The target is an outer membrane protein beta-barrel domain-containing protein from Gammaproteobacteria.

Target sequence: MKKPWFAGVAFCALTLSSAVFASHNVYGTFKGGWSDLDARDIPSGVDTTDASFSLLVGVSFPLDRHDTFSLGVEGGGVWLGSFGNDSELELSGIEAAVMGKAHVANGTDVFLRVGALRWDADLDHGSDDDGTDGFWGIGFTYGLDKLKFRGSVDRYSLDEVDVETYTLGLEYPFN

Starting minibinder sequence: SPPPGTPAYPAARRRERRREERRARHGGRSLREQSLQYFVDNYDLPEDERRAGEAFLARRAAAR

The predicted pose of the binder on its target:
């Protein structure tokens, strides 16, 4: 005879997974823009800006019946940029964030993100480094139907190296 | 006496210790220090910027 407890556990896991997908917005976001390495000590002849890109997947949970506020999580890959005149410092990683959203006008939400980035730094001379550090950001989404535009400013603090990104992108619901 | 900047509560002390352990792989240097050292060593900098960078790196080394 099959033991009923493991069947019960499997059923609960399947039903919880289905309920999350059915009752929450699962979405993807691709965004790109510019990054700026905070250069307080970096010499003036060093290139401290580059293109930045992110690909994220997330889920939102409404907090009230009128969908004014929601809480969400999102994560994915980020390319922060190549810095230096010959791309001597390359920064990238995997991020995860918690976000709070507020519906401020028809089609428009604003949000705040707080999260962590598992970053990798590739510095010429073979002196690679990695770590996990925090970030926060703010932004907005604007959409007329399913597809939304997203703008954001994020500040990553990577072991005393600060990178600020200014991005625009598209957000697409999967459900 | 404890070093300056010692965190006041236990969880902050654990996070600082872990950060120091990660930095030990790089001679006790942060990513900022590693990056600045690279640019000071490999770029032809104006003399005032070179001196400022070297002075910063020397102060951080003395504090380790």
């Amino acid at each position: 005879m099959k033991k009923p407890w493991f069947a019960g556990v499997a059923f609960c896991a399947l039903t919880l997974s289905s309920a999350v997908f059915a009752s929450h917005n699962v979405y993807g976001t691709f965004k790109g823009g510019w990054s700026d390495l905070d250069a307080r000590d970096i010499p003036s002849g060093v290139d401290t800006t580059d293109a930045s890109f992110s690909l994220l997947v997330g889920v939102s949970f409404p907090l009230d019946r009128h969908d004014t506020f929601s809480l969400g999580v999102e994560g994915g890959g980020v390319w922060l940029g190549s810095f230096g005149n010959d791309s001597e410092l390359e920064l990238s990683g995997i991020e995860a964030a918690v976000m709070g959203k507020a519906h401020v006008a028809n089609g428009t939400d604003v949000f705040l993100r707080v999260g962590a980035l598992r970053w990798d730094a590739d510095l010429d001379h073979g002196s690679d480094d990695d770590g996990t550090d925090g970030f926060w950001g703010i932004g907005f989404t604007y959409g007329l139907d399913k597809l939304k535009f997203r703008g954001s400013v994020d500040r990553y603090s990577l072991d005393e190296v600060d990178v600020e990104t200014y991005t625009l992108g598209l957000e697409y619901p999967f459900n | 006496s404890p070093p300056p900047g010692t965190p006041a509560y236990p969880a902050a002390r654990r996070r600082e210790r872990r950060r120091e352990e990660r930095r030990a792989r790089h001679g006790g240097r942060s990513l900022r220090e590693q990056s600045l050292q690279y640019f000071v060593d490999n770029y032809d900098l104006p003399e005032d910027e070179r001196r400022a960078g070297e002075a910063f790196l020397a102060r951080r080394a003395a504090a380790r």

Every binding outcome below is judged from a predicted structure, so both are computed rather than measured.

## Variant 1: L31F

Binder L31, in helix 2, lies against target W119, A121, D159 and V161. Replacing it with phenylalanine is predicted to be harmless, and the parent sequence stays unchanged. The larger ring reaches target L89, L91, L123 and D129, but the contact with D159 is lost, as is the salt bridge from binder R32 to target D41. These gains and losses may cancel.

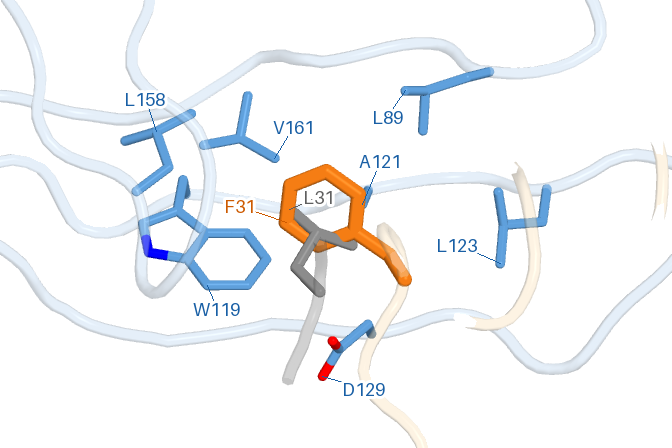
L31F is shown among target L89, W119, A121, L123 and V161, with the old side chain gray, the new one orange and target residues blue. These views use one predicted model apiece and draw its polar contacts as dashes; the text counts only contacts that most of the models share.

## Variant 2: R14F

Binder R14, in helix 1, has no consistent partner on the target. Phenylalanine here is predicted to be harmless and is not carried forward. The ring also stays clear of the target, which probably explains why so different a side chain matters little in this sequence.

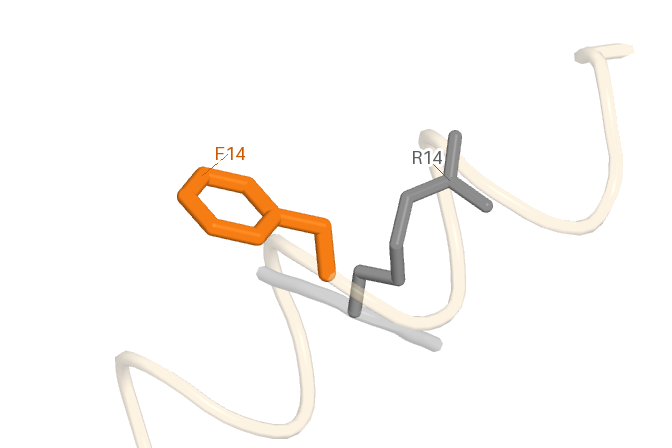
R14F is shown with the old binder overlaid on the new pose and no target residue near enough to draw.

## Variant 3: S35L

In binder helix 2, S35 only grazes target L89 and L123. The change to leucine is predicted to be neutral, so the parent sequence keeps serine. Leucine settles against target L89, L123 and V161, but binder L31, Y38 and F39 each give up some contact, possibly offsetting the added hydrophobic packing.

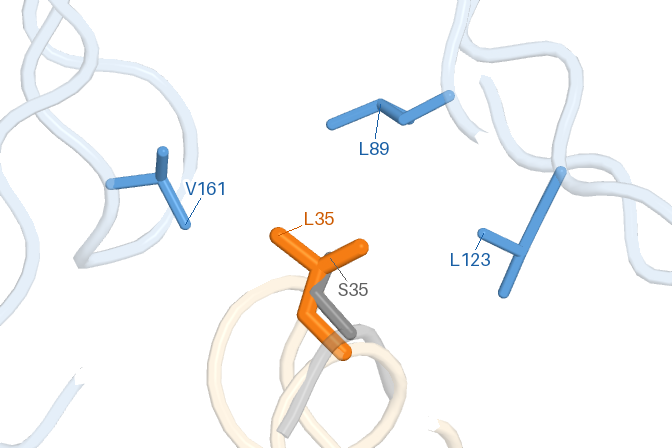
S35L is shown with target L89, L123 and V161.

## Variant 4: R25K

Binder R25, in helix 1, forms a salt bridge with target D130. Lysine is predicted to be harmless and is not adopted. Although it preserves the charge, it no longer engages the target, and the bridge from binder R19 to target D159 also disappears. Neither pairing appears essential here.

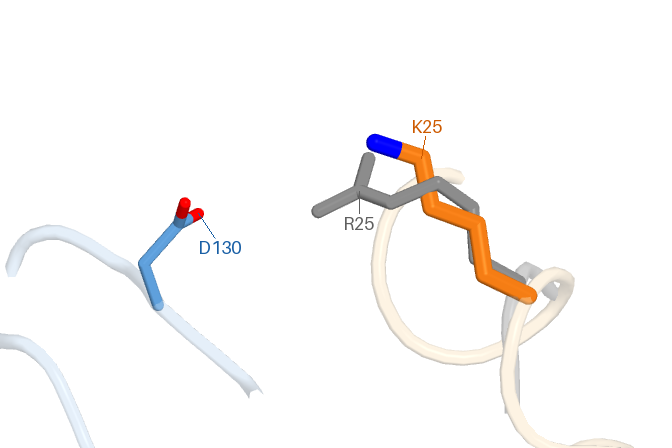
R25K is shown beside target D130.

## Variant 5: R25I+E49D

Binder R25 pairs with target D130, while binder E49, in helix 3, rests against target P43 and S44 and hydrogen-bonds to the side chain and backbone of S44. Together, the substitutions are predicted to be harmful, and both are dropped. The binder cannot be placed reliably, so its new contacts are unknown. Isoleucine cannot form a salt bridge and aspartate may be too short to reach target S44, but their effects cannot be separated.

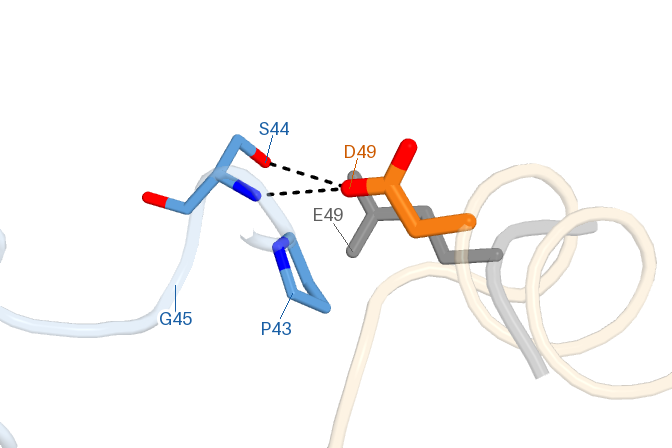
E49D is shown with target P43, S44 and G45.

## Variant 6: R15F+L31F

Binder R15, in helix 1, makes no lasting contact, whereas L31 touches target W119, A121, D159 and V161. Placing phenylalanine at both positions is predicted to be strongly helpful, and this variant becomes the parent sequence.

Binder F15 now lies on the target's strands at A116, T132 and D133. Binder F31 keeps the partners of leucine and adds target L89, L91, D129 and L158, while binder R22 gains contact with target W119 and D129. Because L31F alone is neutral, the gain probably requires F15, either by itself or in cooperation with F31. The rings may anchor both helices to the sheet.

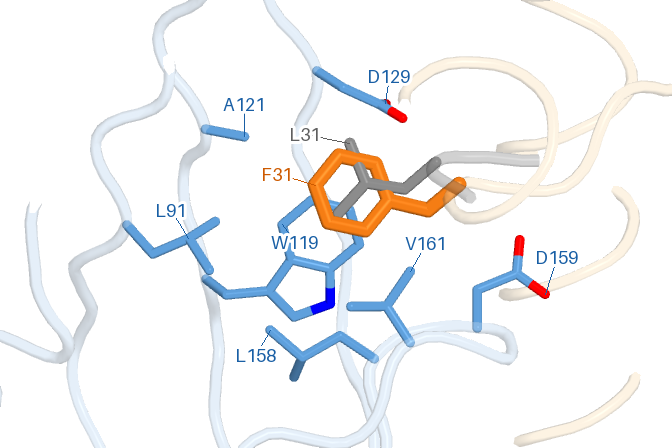
L31F is shown among target L91, W119, A121, L158 and V161.

## Variant 7: S35L

In the new parent sequence, binder S35 makes only glancing contact with target L89. Leucine is predicted to be helpful and is carried forward. It meets target L89, L123 and V161, a nonpolar patch better matched by a hydrocarbon side chain than by a small hydroxyl group. The same contacts bring no benefit in variant 3, suggesting that F15 and F31 position the binder to profit from them.

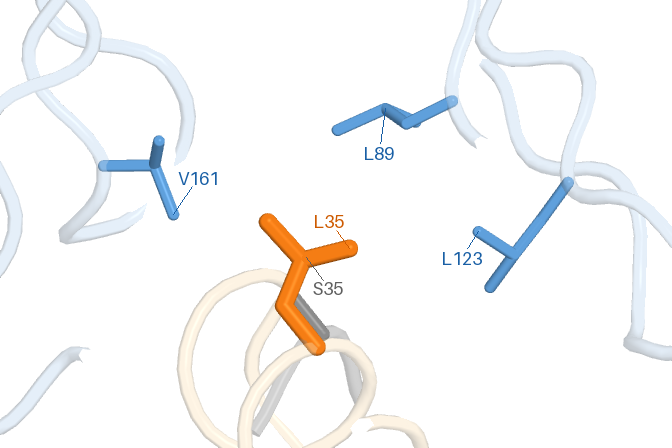
S35L is shown next to target L89, L123 and V161.

## Variant 8: R32P+L35V

Both positions lie in binder helix 2. R32 contacts target R40 and E160 and shares a backbone hydrogen bond with target D159, while L35 covers target L89, L123 and V161. The pair is predicted to be strongly harmful and is discarded. The modelled complex is too uncertain to reveal new contacts. Proline lacks an amide hydrogen and could break the backbone bond or distort the helix, and valine has less reach than leucine. Either or both may be responsible.

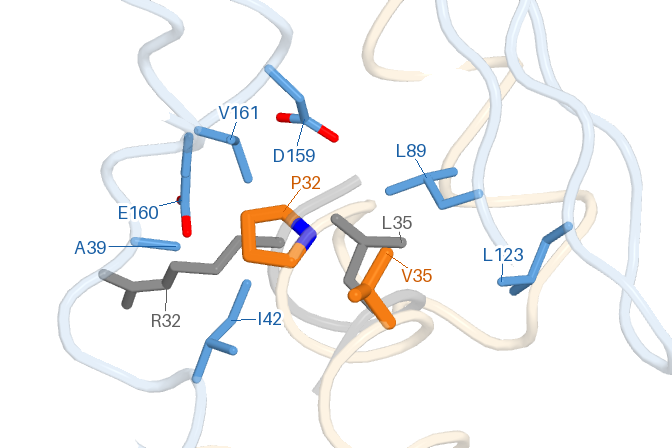
R32P+L35V is shown with target L89, L123, D159, E160 and V161.

## Variant 9: F31L

Binder F31 touches target L91, W119, A121, D129, L158, D159 and V161. Restoring the starting leucine is predicted to be strongly harmful, so F31 stays. Leucine retains only target W119, D159 and V161, and binder F15 loses target A116, T132 and G134. This effect on the other helix suggests that the rings support each other, which would explain why the choice at position 31 matters greatly here and little in variant 1.

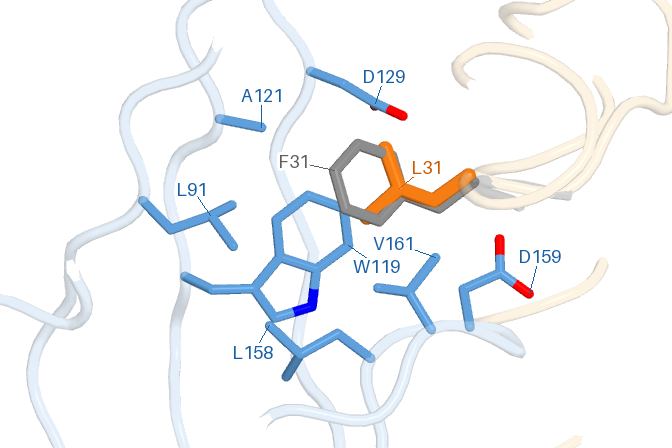
F31L is shown among target L91, W119, A121, L158 and V161.

## Variant 10: R29K+Y43T

These positions lie in binder loops. R29 skims target D159, whereas Y43 lies against target V46, N85 and E88 and hydrogen-bonds to E88 and the N85 backbone. The combination is predicted to be harmful and is not retained. K29 remains as peripheral as arginine, but T43 hardly reaches the former partners of tyrosine and makes neither hydrogen bond. Loss of the tyrosine is the likelier cause, although neither substitution is tested alone.

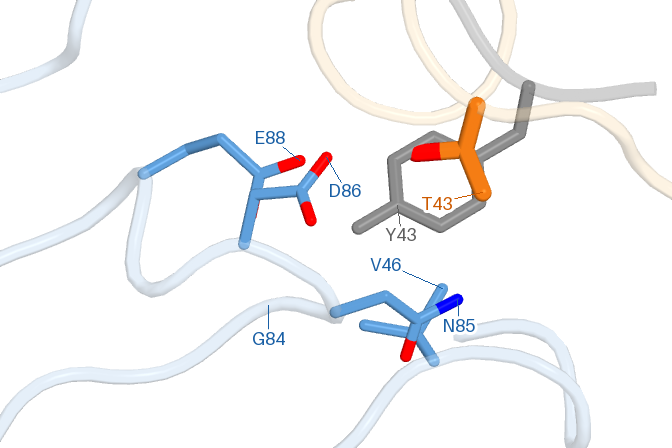
Y43T is shown with target V46, G84, N85, D86 and E88.

## Variant 11: R19K+E49D

Binder R19, in helix 1, forms salt bridges with target D133 and D159, and binder E49 engages target P43 and S44. Substituting both is predicted to be harmful, leaving the parent sequence as it is. K19 still touches target D159 but forms neither bridge, and D49 loses the hydrogen bonds to target S44. Since both charges are conserved, reach and geometry probably matter, though the share of each substitution is unknown.

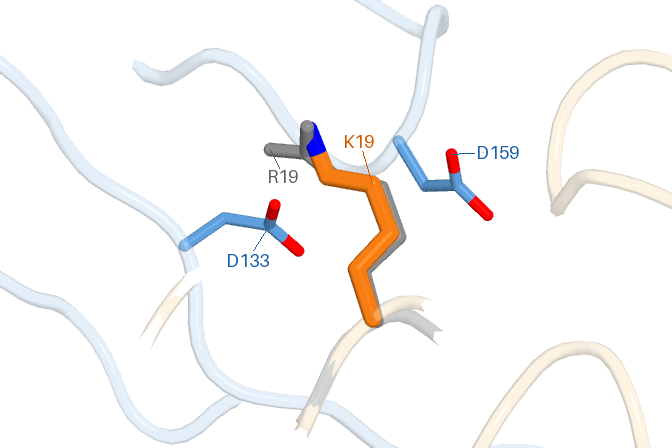
R19K is shown with target D133 and D159.

## Variant 12: F39W

Binder F39, in helix 2, rests on P43 and V46 of a target loop. Tryptophan is predicted to be harmless and is not carried forward. It keeps those contacts, adds target I42 and hydrogen-bonds to target E88. The site seems to accept either aromatic ring, and the contacts do not explain why the additions bring no gain.

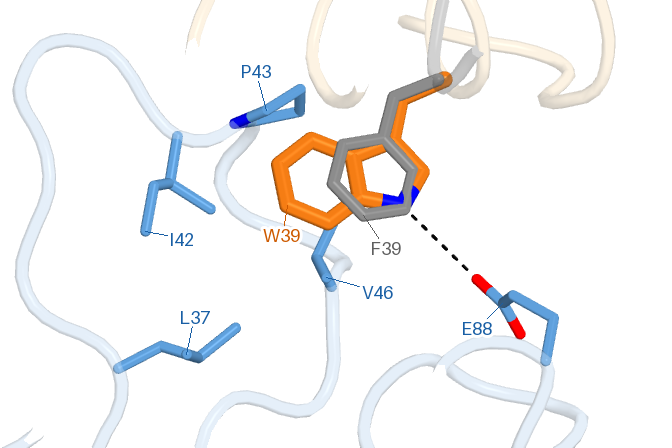
F39W is shown with target I42, P43, V46 and E88.

## Variant 13: Y38N

From helix 2, binder Y38 contacts target E88, L123 and D124 and hydrogen-bonds to the D124 backbone. Asparagine at this position is predicted to be harmful, and tyrosine is kept. N38 only brushes target E88, L123, H125 and G126. Its short amide probably replaces neither the broad surface of the ring nor the far-reaching hydroxyl group.

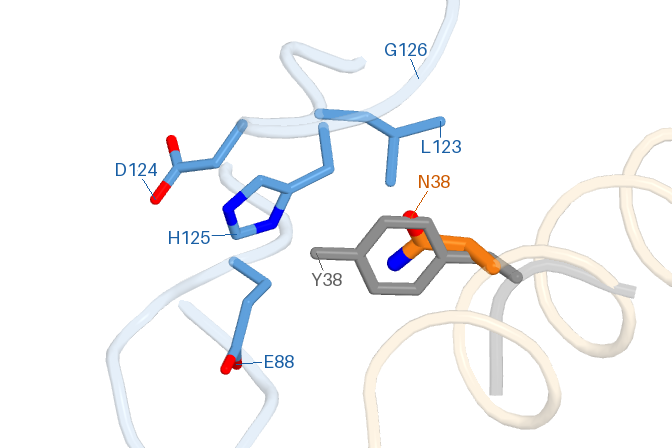
Y38N is shown with target E88, L123, D124, H125 and G126.

## Variant 14: L35E

Binder L35 sits against target L89, L123 and V161. Introducing glutamate is predicted to be harmful, so leucine remains. Of those partners, E35 keeps only L89. The likely cost is reduced hydrophobic contact, together with the penalty of drawing a carboxylate out of water onto a nonpolar patch.

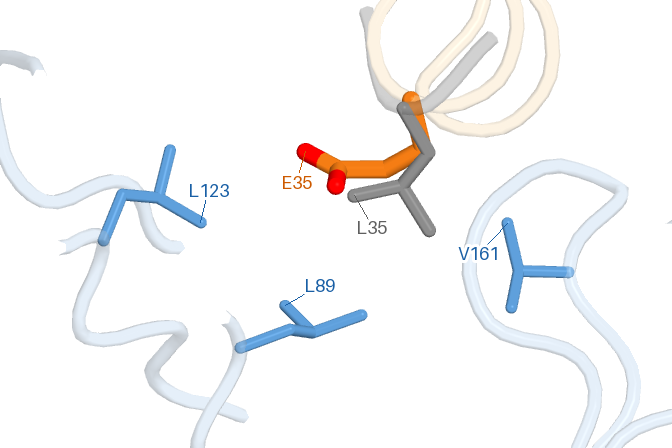
L35E is shown with target L89, L123 and V161.

## Variant 15: R19W

Binder R19 bridges the carboxylates of target D133 and D159. Exchanging it for tryptophan is predicted to be harmful, and the substitution is dropped. W19 makes only marginal contact with target D159, and nearby binder F15 loses target A116, D133 and G134. The bulky, uncharged ring appears both to forfeit the salt bridges and to unseat its neighbor.

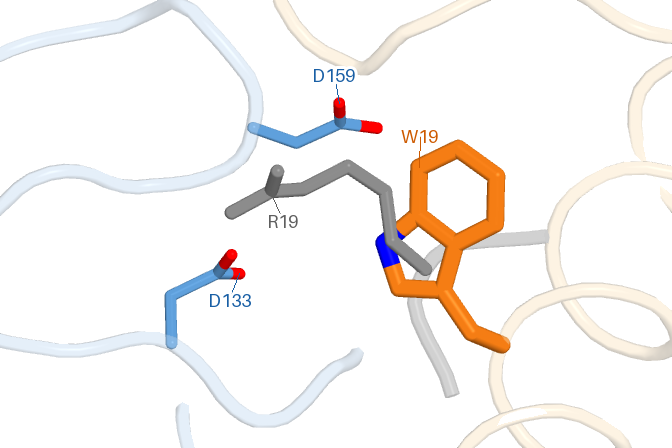
R19W is shown beside target D133 and D159.

## Variant 16: R14F

Binder R14 still lacks a regular target partner in the current parent sequence. Phenylalanine is predicted to be helpful and is carried forward. The ring only grazes target T132, and binder R19 loses its salt bridge to target D159, so the contacts do not account for the gain. Given the neutral result in variant 2, F14 may depend on the intervening substitutions, perhaps by steadying the adjacent F15.

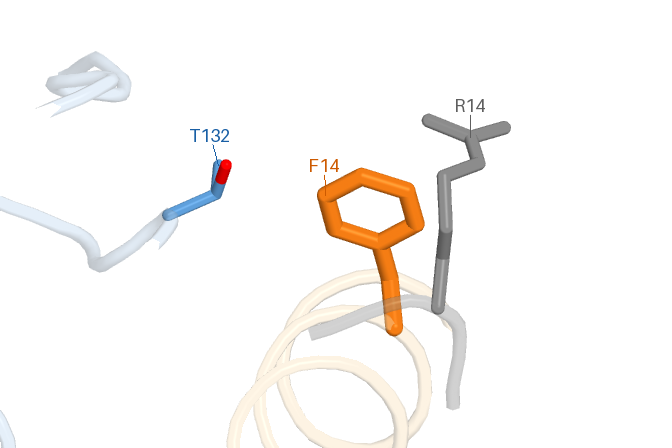
R14F is shown near target T132.

## Variant 17: F14T

Binder F14 lies at the edge of the interface, just reaching target T132. A change to threonine is predicted to be harmful, so F14 is retained. T14 has no persistent target contact. So small a difference explains little, although losing the ring or introducing a beta-branched residue might unsettle helix 1.

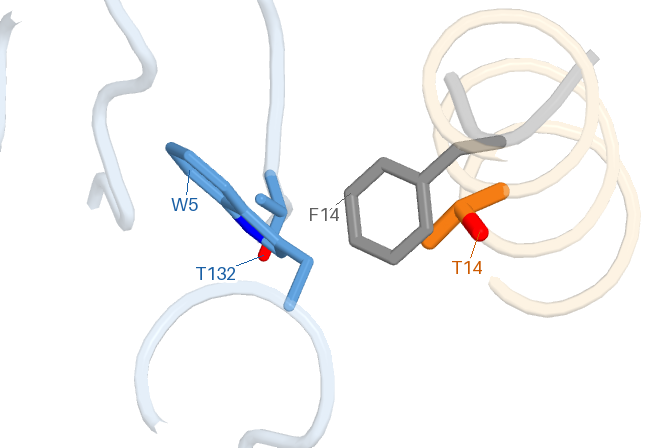
F14T is shown with target W5 and T132.

## Final design and target preferences

Variant 16 ranks highest overall. It carries R14F+R15F+L31F+S35L, a combination predicted to be strongly helpful relative to the starting sequence, and its interface is modelled with confidence.

Final sequence: SPPPGTPAYPAARFFERRREERRARHGGRSFREQLLQYFVDNYDLPEDERRAGEAFLARRAAAR

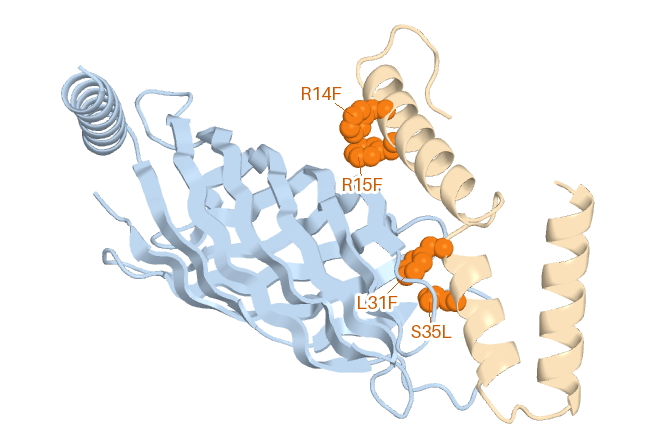
The final complex is shown with the target pale blue, the binder pale orange and the side chains of R14F+R15F+L31F+S35L as orange spheres.

The predictions favor a binder that covers the nonpolar parts of the target's strands with hydrophobic side chains. Binder F31 occupies the patch around target L91, W119, A121 and V161, binder L35 extends coverage to target L89 and L123, and binder F15 lies over target A116 and T132 through G134. Phenylalanine is also favored at binder position 14, for unclear reasons. These preferences depend on context, since R14F, L31F and S35L are each neutral in the starting sequence.

Around this core, the predictions favor keeping tyrosines at binder positions 38 and 43, where they combine packing with hydrogen bonds near target E88. They also favor arginine at binder position 19, facing target D133 and D159, and glutamate at 49, reaching target S44. The evidence for positions 43 and 49 comes only from paired substitutions. Binder position 39 accepts phenylalanine or tryptophan, and position 25 tolerates lysine in the starting sequence.

The binder changes to avoid, on these predictions, are leucine at 31 once the core is assembled, a negative charge at 35, tryptophan at 19, and small polar residues in place of the rings at 14 and 38. Proline at 32, lysine at 19 and shorter side chains at 35, 43 and 49 also warrant caution, as each appears in a pair predicted to be harmful.